The target is the type II toxin-antitoxin system RelE/ParE family toxin.

Target sequence: MKVSIHAGQRFLERVIATRNYTCFDVNTAIAYLEKVLEDVVPTSRTAQFALPGFENYKVVYRDNNVITIIPKGDKHV

Binder, a nanobody, as it starts: QVQLQESGGGLVQPGGSLRLSCAASGSISSIKATGWYRQAPGKQREPVAISTDDDSPLYAEPVKGRFTISRDNAQNKVYLQMNSLKPEDTAVYYCWLHISSRGRQSWGQGTQVTVSS

Co-folded model of the target and the binder:
Amino acid sequence: MKVSIHAGQRFLERVIATRNYTCFDVNTAIAYLEKVLEDVVPTSRTAQFALPGFENYKVVYRDNNVITIIPKGDKHV
Amino acid sequence: QVQLQESGGGLVQPGGSLRLSCAASGSISSIKATGWYRQAPGKQREPVAISTDDDSPLYAEPVKGRFTISRDNAQNKVYLQMNSLKPEDTAVYYCWLHISSRGRQSWGQGTQVTVSS
């Protein structure tokens, strides 16, 4: 599946907790997410599932794309 | 299958250094990603550093420039070099691995790091 720029930015901001990131950091985040998600097979065209290694976060998936990363069960979503 | 043991924690003065080790039983070549988390008293566990086998590491903002994650495939170990330690770095530090194609992870028991004068 492909990881959007937005999802890479949310991963850096929410999961890694860094605000001072460059475009290179975003590209690294995208590459990391694509590697750890490469074998995940969502059950439908739209899905939310746990981010591997970061159990407090969910991946938001639509039509072969990772749209964003959100906190699991967090009302601040 | 893969079991992790963290070591290298302890009491250190501000400005000091520690190197954490994470020994993995099994083949480390099957590991897709690795990283370090920490949990301070009364706080949620937070990521510190992540790495893959072919990408540059990512670091949380509070530790950028001070911490370095590394990996020794010959010894099946993952390291976190922590320099310029601050009281805010006081926490239990956990190693984790992302292994196999189904997103399987393993967690260690943690090692206590205390930074206090």

Structures and binding effects alike are computed, by scoring interfaces that a model builds, and none of them is measured. Residues are numbered sequentially along each chain shown.

## p.Leu58Phe/p.Trp96Ser

Binding of the target by this binder after p.Leu58Phe/p.Trp96Ser is predicted to deteriorate, so the starting sequence stays the working design. There, Leu58 in CDR2 packs against the target's Leu12, Thr28 and Ala29, while Trp96 in CDR3 covers the target's Tyr32 and Gly53. The mutant gives no reliable placement for either new side chain. A likely factor is the loss of the large aromatic surface at 96, which serine cannot replace, though the share of each edit is unknown.

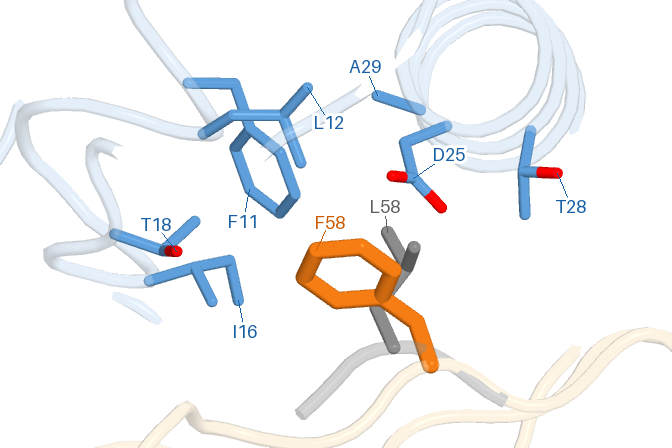
The edit p.Leu58Phe, old side chain gray and new one orange, with target residues including Leu12, Thr28 and Ala29 in blue. Throughout, dashed lines are the polar contacts of just the one model drawn; a bond that most other predictions lack is treated as absent in the text.

## p.Ile50Tyr/p.Asp55Gly/p.Ser56Phe

Should p.Ile50Tyr/p.Asp55Gly/p.Ser56Phe be made, recognition of the target is expected to deteriorate, and the working design is unchanged. All three positions lie in CDR2. Ile50 packs on the target's Phe11, Ile16 and Tyr32; Asp55 and Ser56 only graze the target, at Ala31 and Thr28 respectively. The mutant's contacts cannot be read with confidence. Two of the edits put a bulky ring where a smaller side chain sat, so crowding is a plausible cause, but the three are not separated.

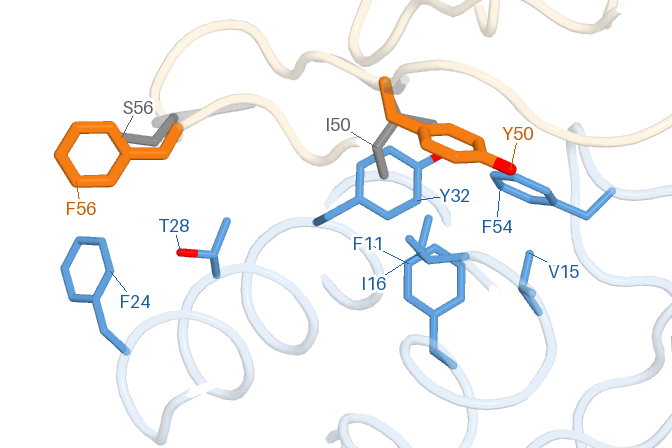
The edits p.Ile50Tyr and p.Ser56Phe, with target residues including Phe11, Ile16, Thr28 and Tyr32.

## p.Lys32Arg/p.His98Ile

Model says p.Lys32Arg/p.His98Ile weakens the interface with the target, and the working design stands. Lys32 in CDR1 forms a salt bridge with the target's Glu38, and His98 in CDR3 packs on the target's Val36. Neither replacement is placed dependably. Arginine keeps the positive charge at 32, whereas isoleucine removes the polar group at 98; that loss may matter, but the contacts do not settle which edit does the harm.

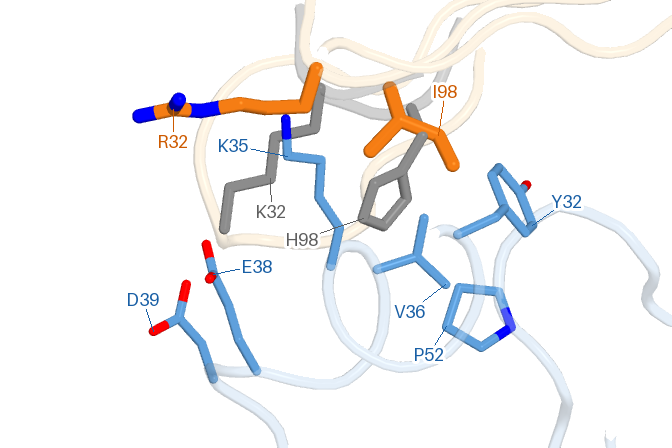
The edits p.Lys32Arg and p.His98Ile, laid onto the earlier design's pose, with target residues including Val36, Glu38 and Asp39.

## p.His98Arg/p.Ser101Gly

Under the p.His98Arg/p.Ser101Gly variant, interaction with the target is predicted to be favoured, and both CDR3 edits enter the working design. His98 only packs on the target's Val36. Arg98 keeps that contact, adds the target's Pro52, hydrogen-bonds through its side chain to the backbone of Val36 and forms a salt bridge with the target's Asp39. Residue 101 goes from no steady contact to a light touch on Asp39. The new charge pairing at 98 probably contributes most of what the contacts show, although the edits are tested together.

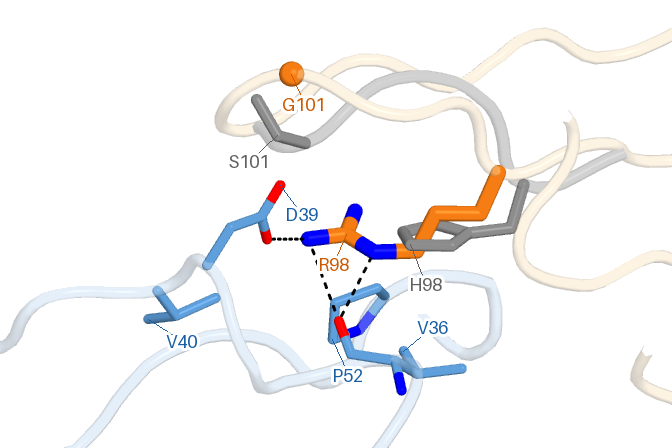
The edits p.His98Arg and p.Ser101Gly, with the target's Val36, Asp39, Val40 and Pro52.

## p.Ile50Val/p.Tyr59Gln/p.Trp96Phe

Binding of the target by this binder after p.Ile50Val/p.Tyr59Gln/p.Trp96Phe is predicted to deteriorate, and none of the edits is kept. In CDR2, Val50 holds on to the target's Ile16 and Tyr32 but exchanges Phe11 for Phe54, and residue 59 grazes the target's Ile16 and Thr18 as before. In CDR3, Trp96 packs on the target's Pro52 and Gly53, while Phe96 reaches only Phe54. The side-chain hydrogen bond from the binder's Gln105 to the backbone of the target's Gly53 also disappears. The smaller side chains at 50 and 96 probably bury less surface.

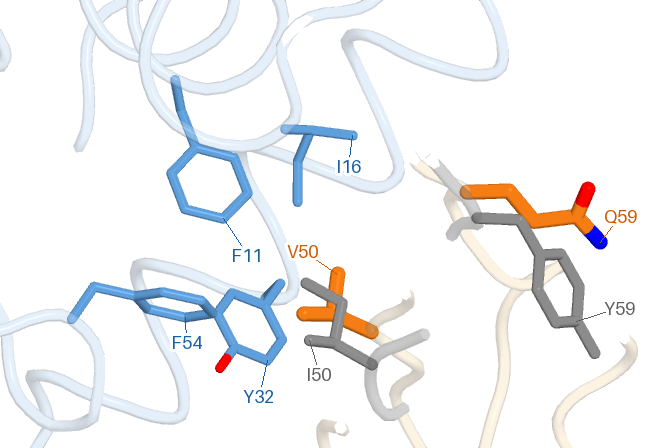
The edits p.Ile50Val and p.Tyr59Gln, with the target's Phe11, Ile16, Tyr32 and Phe54.

## p.Leu58Tyr/p.Tyr59Phe

Should p.Leu58Tyr/p.Tyr59Phe be made, recognition of the target is expected to deteriorate badly, so the working design is retained. Leu58 in CDR2 sits against the target's Leu12, Thr28 and Ala29; its neighbour Tyr59 makes only light contact with the target's Ile16 and Thr18. The mutant has no trustworthy pose to compare. Tyrosine is larger than leucine and carries a polar hydroxyl, which may suit this mostly greasy spot poorly.

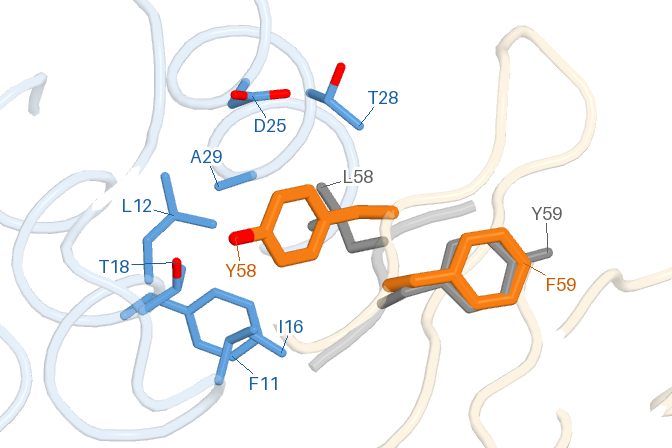
The edits p.Leu58Tyr and p.Tyr59Phe, with target residues including Leu12, Ile16, Thr28 and Ala29.

## p.Asp55Arg/p.Gly101Asp

Model says p.Asp55Arg/p.Gly101Asp greatly weakens the interface with the target, and the working design does not change. Asp55 in CDR2 lightly touches the target's Thr28, Ala31 and Tyr32, and Gly101 in CDR3 skims the target's Asp39. With both edits in place, the model offers no dependable arrangement. Arginine is far longer than aspartate and may not fit at 55, but this mutant cannot separate that from the change at 101.

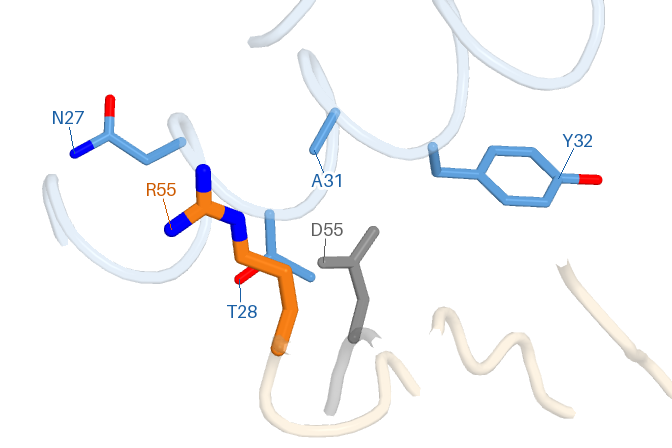
The edit p.Asp55Arg, with the target's Asn27, Thr28, Ala31 and Tyr32.

## p.Ile28Val/p.Asp54Glu/p.Pro57Ile

Under the p.Ile28Val/p.Asp54Glu/p.Pro57Ile variant, interaction with the target is predicted to be favoured, and all three edits join the working design. In CDR2, Asp54 has no steady contact at this stage, while Glu54 forms a salt bridge with the target's Lys35. Ile57 gains a light touch on the target's Thr28, and the binder's Leu58 now also packs on the target's Phe11. Residue 28, in CDR1, makes no steady contact before or after, and the binder's Ala33 loses its packing on the target's Tyr32. The added charge pair is the likeliest benefit, since glutamate is longer than aspartate, but the edits are not isolated.

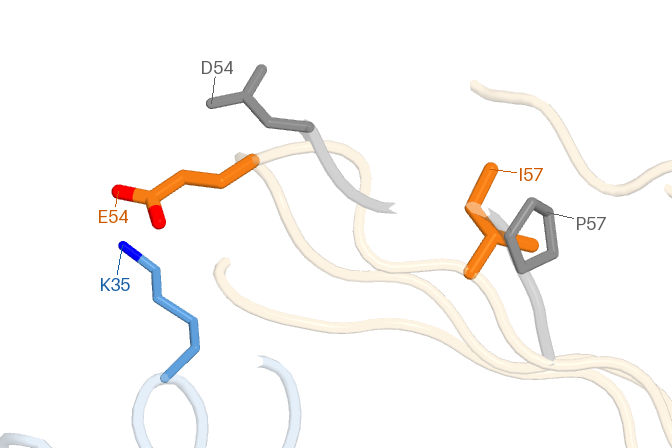
The edits p.Asp54Glu and p.Pro57Ile, with the target's Lys35.

## p.Ser56Ala/p.Ile99Leu

Binding of the target by this binder after p.Ser56Ala/p.Ile99Leu is predicted to improve, and the working design takes up both edits. The contacts scarcely move. Ser56 in CDR2 grazes the target's Thr28 and Ala31; Ala56 does the same and also brushes Tyr32. Residue 99 in CDR3 has no steady contact with either side chain. Dropping the serine hydroxyl may suit the nonpolar surroundings slightly better, but the contacts do not really explain the gain.

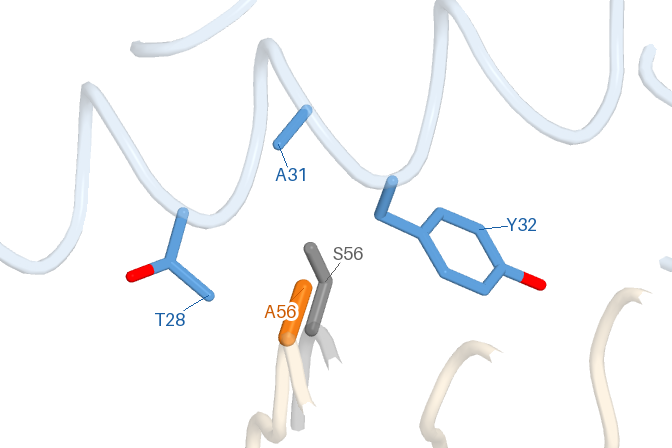
The edit p.Ser56Ala, with the target's Thr28, Ala31 and Tyr32.

## p.Leu58Ile/p.Tyr59Phe/p.Gly101Asp

Should p.Leu58Ile/p.Tyr59Phe/p.Gly101Asp be made, recognition of the target is expected to continue essentially unaltered, and the working design stays without them. In CDR2, Leu58 packs on the target's Phe11, Leu12, Thr28 and Ala29. Ile58 keeps the last two and trades the others for Ile16 and Tyr32. Residue 59 still only grazes Ile16. In CDR3, Asp101 loses the light touch on the target's Asp39. Isoleucine matches leucine in size and greasiness, which probably explains why the exchange at 58 is tolerated.

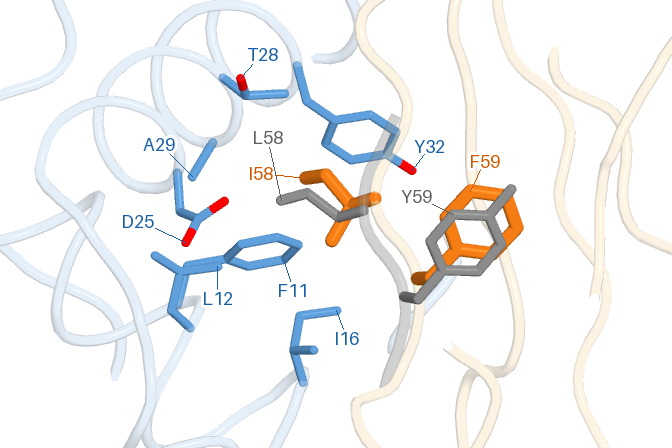
The edits p.Leu58Ile and p.Tyr59Phe, with target residues including Phe11, Leu12, Ile16 and Tyr32.

## p.Asp53Ser/p.Tyr59Arg

Model says p.Asp53Ser/p.Tyr59Arg greatly weakens the interface with the target, so the working design holds. Both edits are in CDR2. Asp53 forms a salt bridge with the target's Lys35; Ser53 has no steady contact, and the neighbouring Glu54 loses its own salt bridge to the same lysine. Arg59 adds only a light touch on the target's Thr18. New packing by the binder's Ala33 on the target's Tyr32, and by Ile50 on Phe54, does not compensate. Leaving Lys35 without a charged partner is the likely cost, though Arg59 may add to it.

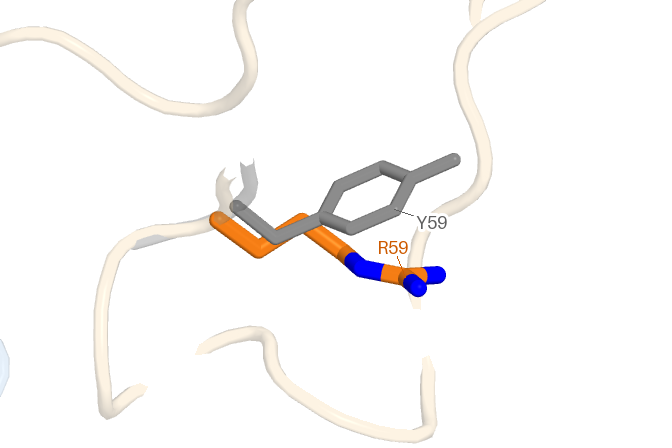
The edit p.Tyr59Arg, with no target residue close enough to be drawn.

## p.Thr52Tyr/p.Ala56Phe/p.Gly103Arg

Under the p.Thr52Tyr/p.Ala56Phe/p.Gly103Arg variant, interaction with the target is predicted to be strongly disfavoured, and the edits are dropped. In CDR2, Thr52 packs on the target's Tyr32 and Lys35, and Ala56 lightly touches Thr28, Ala31 and Tyr32. In CDR3, the backbone of Gly103 hydrogen-bonds to the target's Asp39. No firm contacts can be assigned to the mutant. All three edits swap a small residue for a much larger one, so a clash is plausible, but no single edit can be blamed.

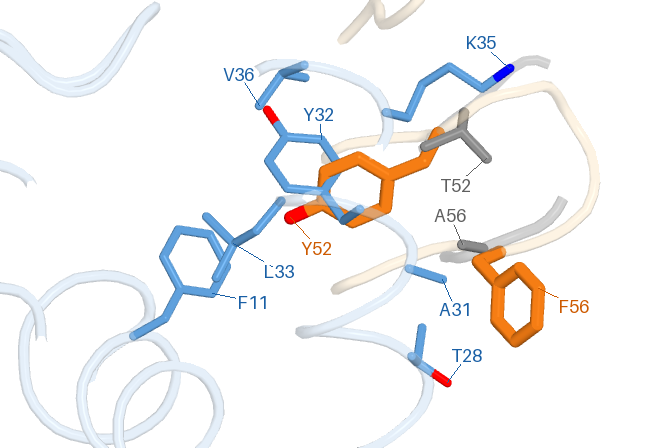
The edits p.Thr52Tyr and p.Ala56Phe, laid onto the earlier design's pose, with target residues including Thr28, Ala31, Tyr32 and Lys35.

## p.Lys32Trp/p.Gly103Tyr

Binding of the target by this binder after p.Lys32Trp/p.Gly103Tyr is predicted to deteriorate sharply, and the working design is kept. Lys32 in CDR1 now forms salt bridges with both Glu38 and Asp39 of the target and packs along Lys35. Gly103 in CDR3 supplies its backbone hydrogen bond to Asp39. The mutant's interface is too uncertain to read. Tryptophan carries no charge to answer the two acids, a probable reason for the loss, with Tyr103 as a possible second one.

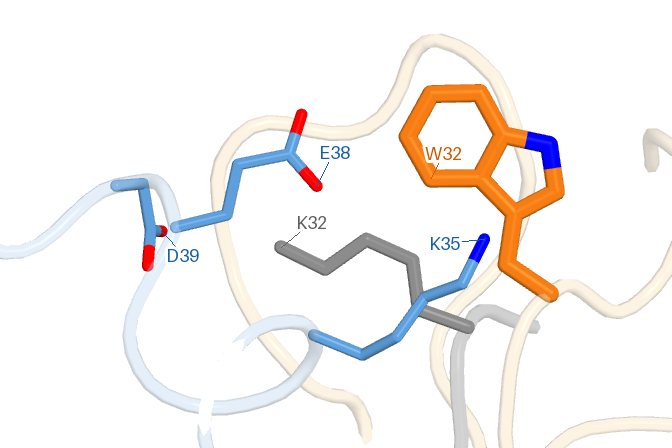
The edit p.Lys32Trp, with the target's Lys35, Glu38 and Asp39.

## p.Ile57Val/p.Gly103Asp

Should p.Ile57Val/p.Gly103Asp be made, recognition of the target is expected to deteriorate, leaving the working design as it is. Val57 in CDR2 touches the target's Thr28 as lightly as Ile57 does. In CDR3, Asp103 loses the backbone hydrogen bond to the target's Asp39, although the backbone of Gly101 picks one up instead. The new negative charge probably sits badly near the acidic Asp39.

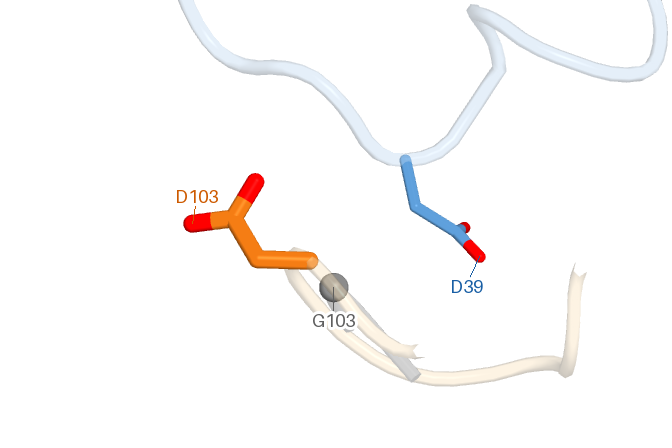
The edit p.Gly103Asp, with the target's Asp39.

## p.Lys32Tyr/p.Ile50Tyr

Model says p.Lys32Tyr/p.Ile50Tyr greatly weakens the interface with the target, and the working design remains. Lys32 in CDR1 pairs with the target's Glu38 and Asp39, and Ile50 in CDR2 packs on the target's Phe11 and Tyr32. The mutant again lacks a credible pose. Losing the positive charge at 32 is a likely cause, while the bulkier ring at 50 may also contribute.

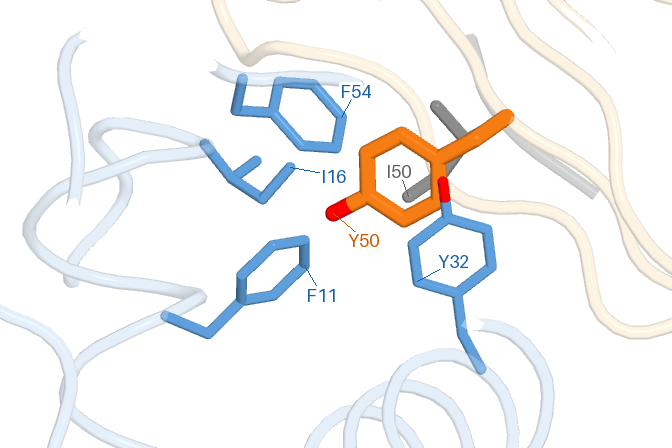
The edit p.Ile50Tyr, with the target's Phe11, Ile16, Tyr32 and Phe54.

## p.Asp53Glu/p.Ile57Thr

Under the p.Asp53Glu/p.Ile57Thr variant, interaction with the target is predicted to be disfavoured, and the working design keeps Asp53 and Ile57. In CDR2, Glu53 preserves the salt bridge with the target's Lys35, but Glu54 loses its own, and the binder's Lys32 and Thr52 stop packing on that lysine. Thr57 still grazes the target's Thr28. Elsewhere, the binder's Ala33 packs on the target's Tyr32, Leu58 on Asp25, and the Glu61 side chain hydrogen-bonds to the backbone of Arg19. The longer acid at 53 probably disturbs the shared hold on Lys35.

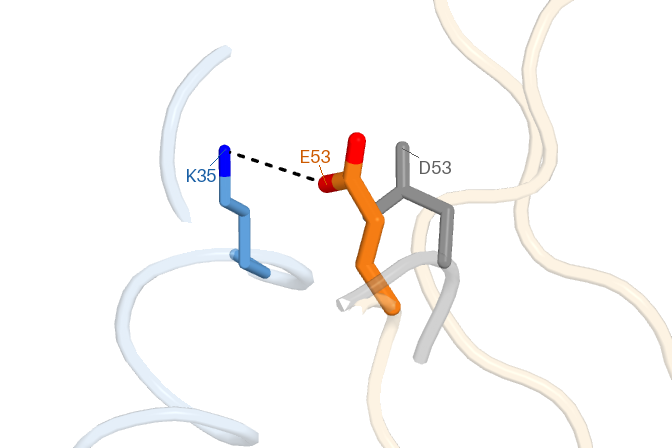
The edit p.Asp53Glu, with the target's Lys35.

## Final design

The best design overall is the working design as it now stands, carrying p.Ile28Val/p.Asp54Glu/p.Ser56Ala/p.Pro57Ile/p.His98Arg/p.Ile99Leu/p.Ser101Gly. It is predicted to bind far better than the starting sequence, through an interface modelled with moderate confidence.

Final design: QVQLQESGGGLVQPGGSLRLSCAASGSVSSIKATGWYRQAPGKQREPVAISTDEDAILYAEPVKGRFTISRDNAQNKVYLQMNSLKPEDTAVYYCWLRLSGRGRQSWGQGTQVTVSS

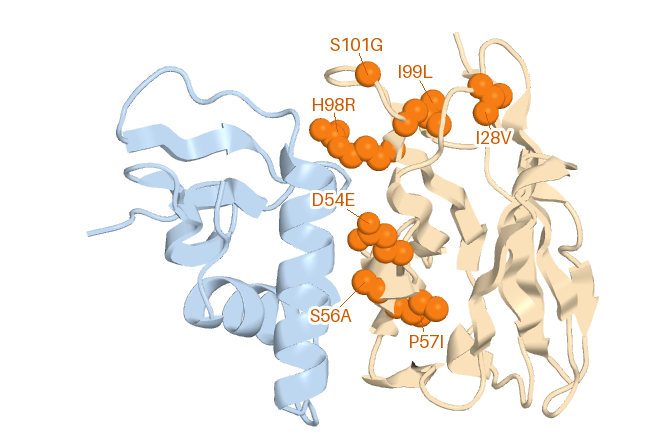
The whole final complex, target pale blue and binder pale orange, with the side chains that differ from the start as orange spheres.

## What this target wants from a binder

The predictions favor matching charge around the target's Lys35, Glu38 and Asp39. Binder positions 53 and 54 suit acids, with aspartate at 53 and glutamate at 54 the best pair seen. Position 32 suits lysine: both uncharged aromatics do much worse, and even arginine does worse, though always alongside other edits. Arginine at 98 reaches Asp39 and the backbone of Val36.

Between these charges, the target's Phe11, Leu12, Ile16, Ala29 and Tyr32 favor compact greasy side chains. Isoleucine at 50 outdoes valine and tyrosine in the combinations tried. At 58, leucine and isoleucine look interchangeable, while phenylalanine and tyrosine appear in weaker mutants. Tryptophan at 96, against Pro52 and Gly53, is preferred to serine or phenylalanine, again in combined edits.

Small residues look safest at 56 and 103. Phenylalanine at 56, and arginine, tyrosine or aspartate at 103, occur only in mutants that lose predicted binding. Position 101 is less clear, since aspartate there appears once in a much weaker mutant and once in an equal one. The main things to avoid are bulk in CDR2 where the fit is close, and any edit that leaves Lys35 or the acidic pair without an opposite charge.